Client: The target is a DUF1840 domain-containing protein from Betaproteobacteria: MLYKFKSKAAGDVIMTGPIGDAVLRTMGKEPGAKGIVLPADMPGAIAALESAVLAEEQARQQAEADARADGKTLPPREGVSLRQRAWPLVEMMKRAHAADEEIVWGV

The starting minibinder is: SNLSKDDMEFVVVQYYTYFLKKIPDEDELDKIADILLDAIKETKDADEAERRVRKELKKLKKPELIEPFADKVIKVRRQ

Consultant: All structures and effects on binding described here come from computational prediction, not from laboratory measurement.

Client: What does V13L do in the binder's first helix, where Val13 rests against the target's Ile14?

Consultant: It is predicted to be tolerated, with little change either way. Leu13 keeps the Ile14 contact and reaches the target's Met15, while the binder's Thr17 also meets Ile14. A slightly longer aliphatic side chain seems to fit, but the added contacts bring no clear benefit, so the starting design remains the parent sequence.

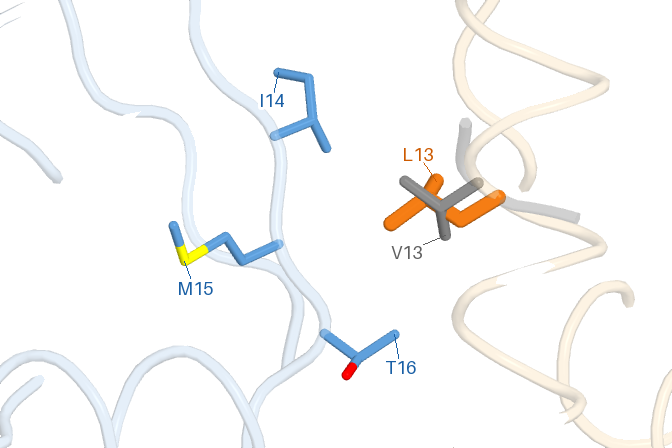
V13L beside the target's Ile14, Met15 and Thr16, with the old side chain in gray, the new one in orange and target residues in blue. Here and below, any dashes link polar atoms that lie close in one sampled model; the discussion ignores those that don't recur across predictions.

Client: Leu29, in the binder's second helix, only grazes the target's Leu2 and Thr16. How does L29F fare?

Consultant: This mutation is predicted to be damaging. Phe29 does pack against both residues, and the binder's Asp6 gains contact with the target's Pro18. However, the binder's Val13 shifts from Ile14 to Leu2 and Thr16, and its Asp7 loses a hydrogen bond to the target's Val80 backbone and a salt bridge to Arg85. The ring probably nudges the binder out of position, trading polar anchors for local packing.

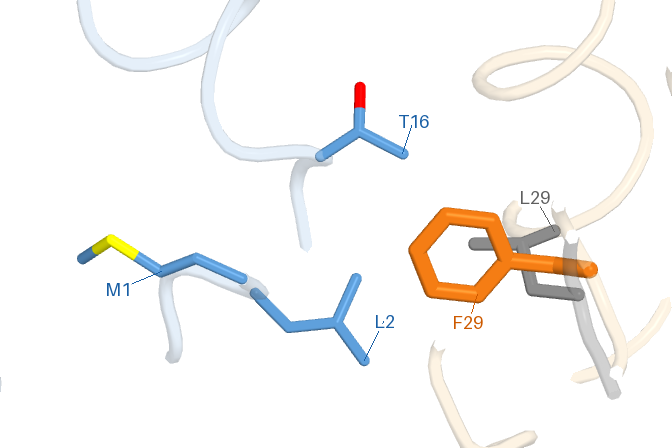
L29F with the target's Met1, Leu2 and Thr16.

Client: What about V13F, putting a ring where the binder's valine meets the target's Ile14?

Consultant: It is predicted to be severely damaging. The variant has no reliable bound pose, so its contacts cannot be read. Since leucine fits here, the likely problem is that a broad, rigid ring needs more room than this stretch of target strand offers.

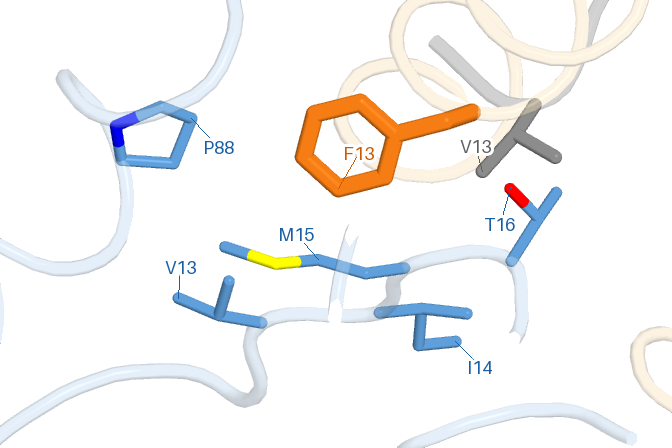
V13F with the target's Val13, Ile14, Met15, Thr16 and Pro88.

Client: Glu26, in the binder's second helix, hydrogen-bonds to the backbone of the target's Met1 and lies against Met1 and Leu2. What happens with E26Q?

Consultant: The swap is predicted to be damaging. Gln26 retains the hydrogen bond but loses the packing, although the binder's Thr17 picks up Ile14. Glutamine is nearly the same shape as glutamate, so charge may be what matters: a carboxylate could suit the positively charged amino terminus at Met1.

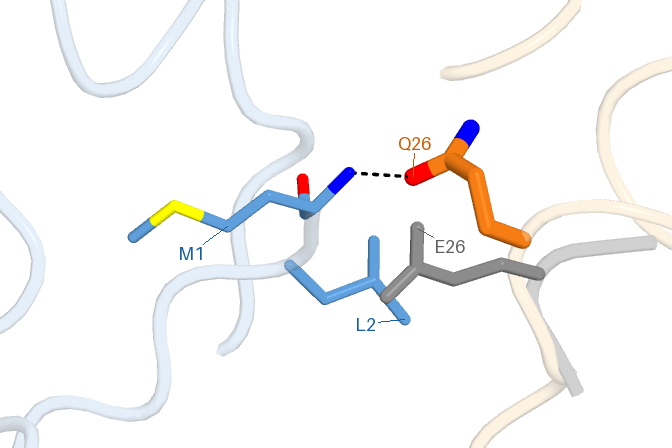
E26Q with the target's Met1 and Leu2.

Client: And E26F, replacing that same glutamate against Met1 and Leu2?

Consultant: That is predicted to be highly damaging, and no dependable placement of the binder emerges. Phenylalanine could in principle suit those hydrophobic neighbours, but its side chain has neither a charge nor a group to accept the backbone hydrogen bond, which may explain the loss.

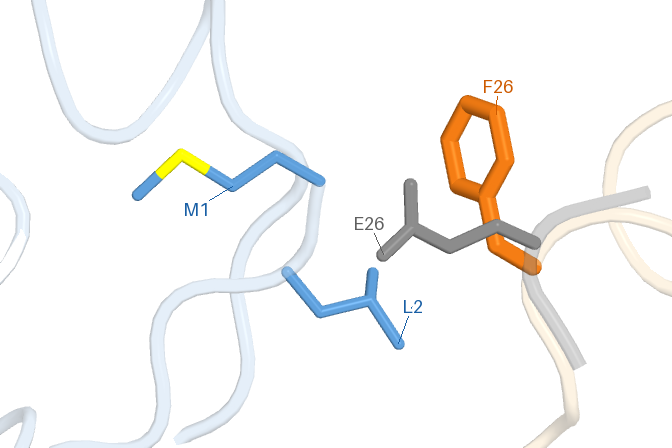
E26F with the target's Met1 and Leu2.

Client: The binder's Glu9 sits in the first helix, against the target's Thr16. What is the result of E9I?

Consultant: E9I is also predicted to be very damaging, leaving the bound arrangement uncertain. The original packing contact does not explain so large an effect. Possibly a stiff, beta-branched side chain fits poorly where a flexible, polar one lay beside the threonine.

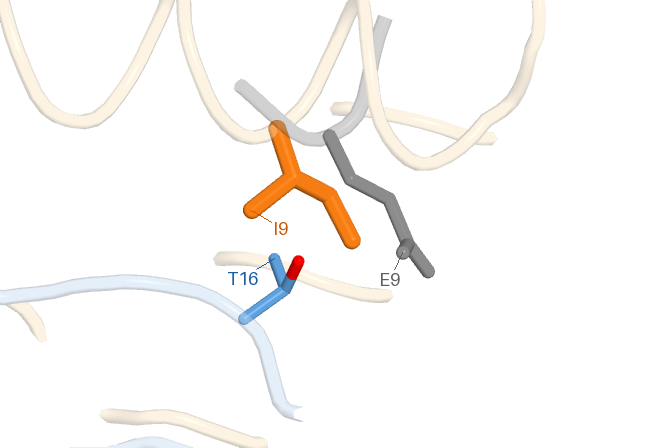
E9I with the target's Thr16.

Client: In the binder's opening loop, Leu3 leans on the target's Glu78. How does L3S turn out?

Consultant: It is predicted to be damaging, with no trustworthy pose to inspect. Leucine can cover the hydrocarbon part of a glutamate side chain, whereas serine is short and polar. Losing that cover may loosen the binder's amino-terminal end.

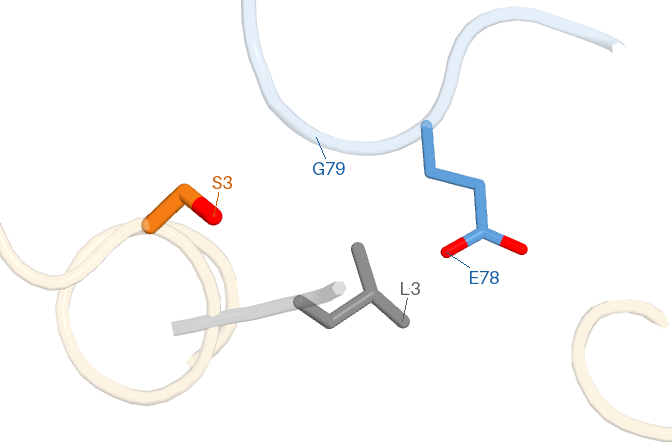
L3S overlaid on the parent sequence's pose, with the target's Glu78 and Gly79.

Client: Next door, the binder's Asn2 hydrogen-bonds through its backbone to Glu78. What does N2A change?

Consultant: Very little overall: it is predicted to be tolerated. Ala2 only brushes Glu78. The binder's Ser1 exchanges its earlier hydrogen bond to Glu78 for backbone-to-backbone bonds with the target's Glu78 and Gly79, and the binder's Thr17 touches Ile14. The loop seems able to find another grip without the asparagine side chain. With no clear gain, the parent sequence keeps Asn2.

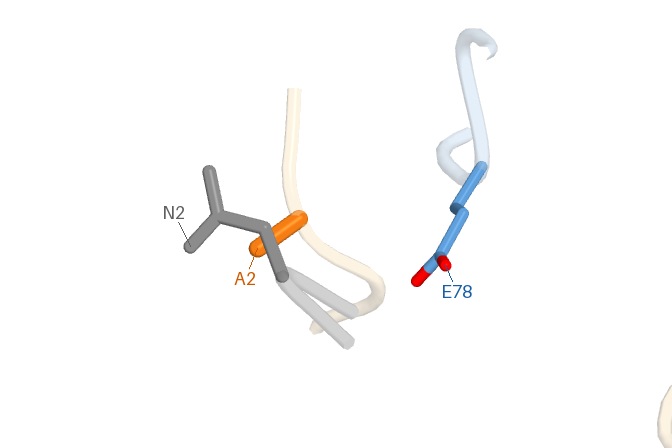
N2A with the target's Glu78.

Client: Phe10, in the binder's first helix, nestles among the target's Ile19, Val80, Gln84 and Arg85. What follows from F10L?

Consultant: This one is predicted to be strongly damaging, and the binder no longer docks convincingly. Leucine is hydrophobic but smaller and not flat. It probably cannot span a pocket made of aliphatic residues and the long stems of glutamine and arginine.

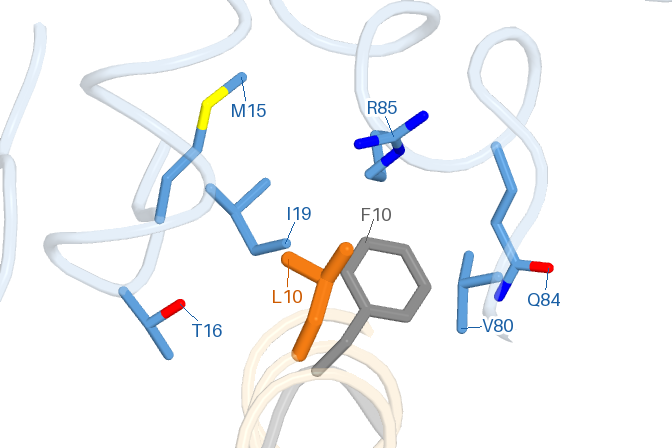
F10L with the target's Met15, Thr16, Ile19, Val80, Gln84 and Arg85.

Client: How about F10M, with a longer, more flexible chain facing the same residues?

Consultant: F10M is predicted to be severely damaging too, again without a credible pose. Together, the two replacements suggest that hydrophobicity alone is insufficient here, and that the pocket favors the bulk and flat face of the ring.

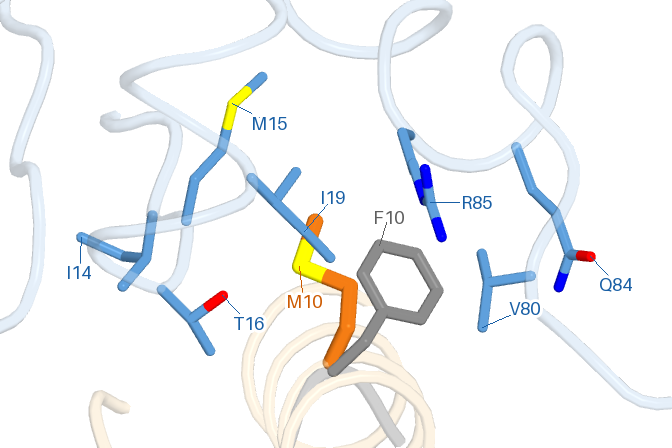
F10M with the target's Ile14, Met15, Thr16, Ile19, Val80, Gln84 and Arg85.

Client: Back at the binder's Val13, which contacts the target's Ile14, what does V13A do?

Consultant: The mutation is predicted to be highly damaging, and the complex cannot be modelled with confidence. Alanine is probably too short to pack against Ile14. With leucine tolerated and phenylalanine damaging, this position appears to need a medium-sized aliphatic side chain.

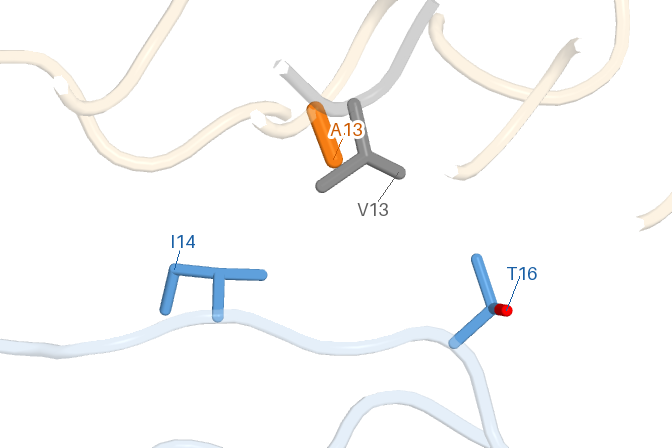
V13A with the target's Ile14 and Thr16.

Client: Tyr18, farther along the binder's first helix, just skims the target's Pro88. What about Y18L?

Consultant: It is predicted to be tolerated, performing about like the parent sequence. Leu18 makes no consistent target contact, so the tyrosine likely contributes little to the interface. The binder's Thr17 again meets Ile14, a contact seen in both tolerated and damaging variants and therefore a poor guide. The mutation is not kept.

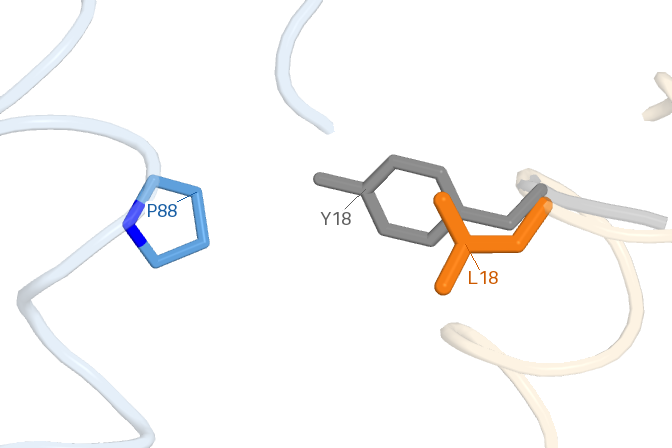
Y18L with the target's Pro88.

Client: The binder's Asp7, in the first helix, packs against the target's Gly79 and Val80, hydrogen-bonds to the Val80 backbone and forms a salt bridge with Arg85. How does D7Y do?

Consultant: D7Y is predicted to be very damaging and yields no well-defined complex. Tyrosine removes the charge that pairs with Arg85 and is probably too large to sit so close to the target's loop. This agrees with L29F, where losing Asp7's polar bonds accompanied a poorer prediction.

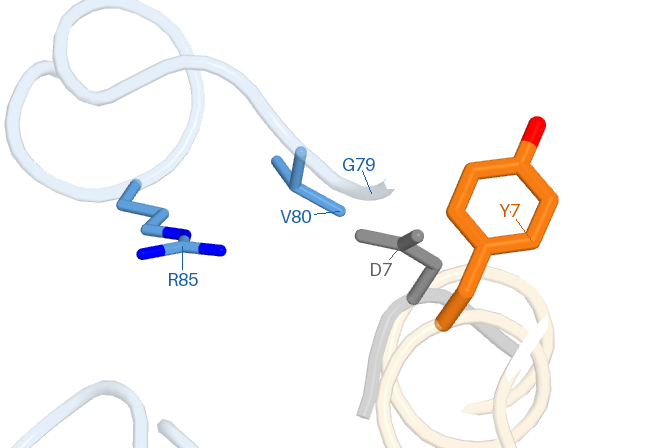
D7Y with the target's Gly79, Val80 and Arg85.

Client: Its neighbour in the binder, Asp6, makes only glancing contact with the target's Pro18, Ile19 and Arg85. What is the effect of D6S?

Consultant: It is predicted to be advantageous. Ser6 hydrogen-bonds to Arg85 through both its side chain and its backbone, although the binder's Phe10 loses contact with Ile19. A small hydroxyl group may fit beside the arginine better than aspartate, and it avoids holding a charge near hydrophobic Pro18 and Ile19. The D6S variant becomes the parent sequence.

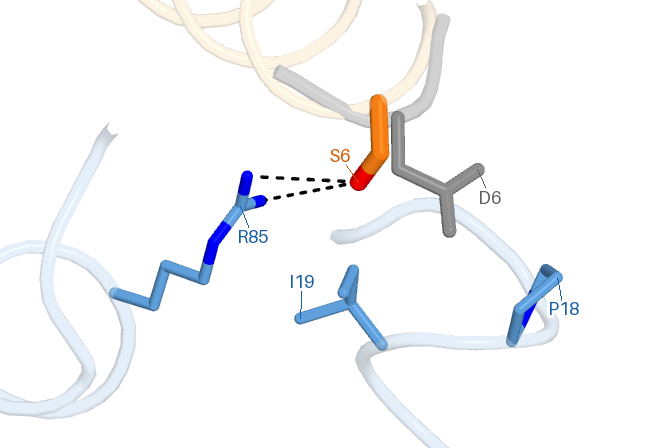
D6S with the target's Pro18, Ile19 and Arg85.

Client: In this parent sequence, the binder's Glu26 hydrogen-bonds to the backbones of the target's Met1 and Leu2 and packs against both. What does E26F do in this setting?

Consultant: Here it is predicted to be damaging, though less drastically than before. Phe26 packs against Met1 and Leu2, but the hydrogen bonds to them disappear, as does the backbone bond from the binder's Ser6 to Arg85. Packing alone apparently cannot replace the carboxylate, just as a hydrogen bond alone did not suffice with glutamine. Glu26 stays.

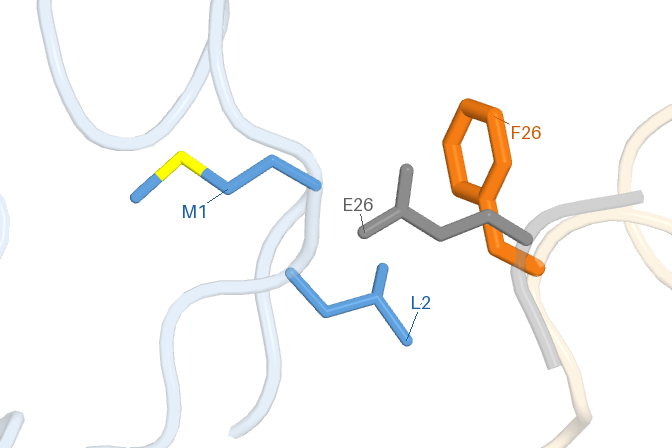
E26F in the D6S background, with the target's Met1 and Leu2.

Client: Ile23, in the loop between the binder's first two helices, touches the target's Lys4 and Ile14. What happens with I23T?

Consultant: This variant is predicted to be advantageous. Thr23 keeps the Ile14 packing and hydrogen-bonds to Lys4. Threonine is beta-branched like isoleucine but carries a hydroxyl, so it probably suits a spot bordered by one hydrophobic and one charged residue. The binder's Ser6 loses its backbone bond to Arg85 but retains the side-chain bond. I23T is carried forward.

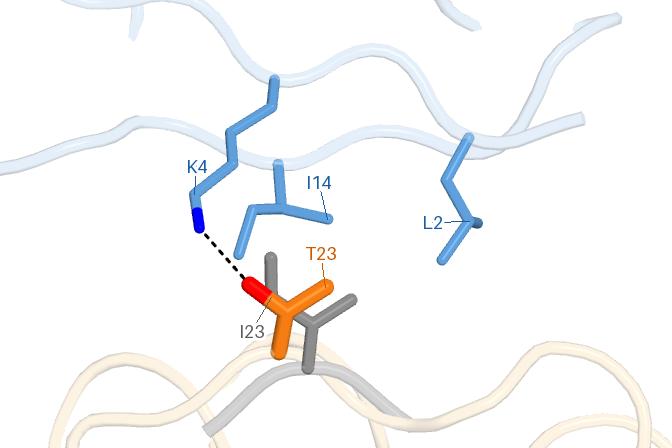
I23T with the target's Leu2, Lys4 and Ile14.

Client: Which design is best overall?

Consultant: The D6S/I23T variant, which has a confidently modelled interface and is predicted to be far better than the starting design. Its sequence is: SNLSKSDMEFVVVQYYTYFLKKTPDEDELDKIADILLDAIKETKDADEAERRVRKELKKLKKPELIEPFADKVIKVRRQ

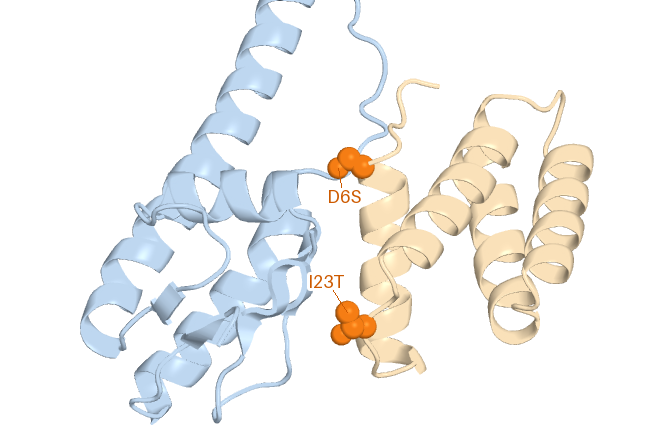
The whole final complex, with the target in pale blue, the binder in pale orange and the side chains changed by D6S/I23T as orange spheres.

Client: What does this target want from a binder?

Consultant: Around the target's Val80, Gln84 and Arg85, the predictions favor an aromatic ring at binder position 10, aspartate at 7 for the backbone hydrogen bond and salt bridge, and a small hydroxyl side chain at 6. Along the target's strands, they favor valine or leucine at binder position 13 against Ile14, threonine at 23 between Ile14 and Lys4, and glutamate at 26 beside Met1 and Leu2. Binder Glu9 against Thr16 and Leu3 against Glu78 are worth retaining, though each was compared with only one alternative, while positions 2 and 18 appear more forgiving.

The predictions argue against rings at binder positions 7, 13, 26 and 29, against shrinking 3 or 13, and against replacing Phe10 with leucine or methionine. They favor well-placed hydrogen bonds around a closely fitted hydrophobic centre over added bulk.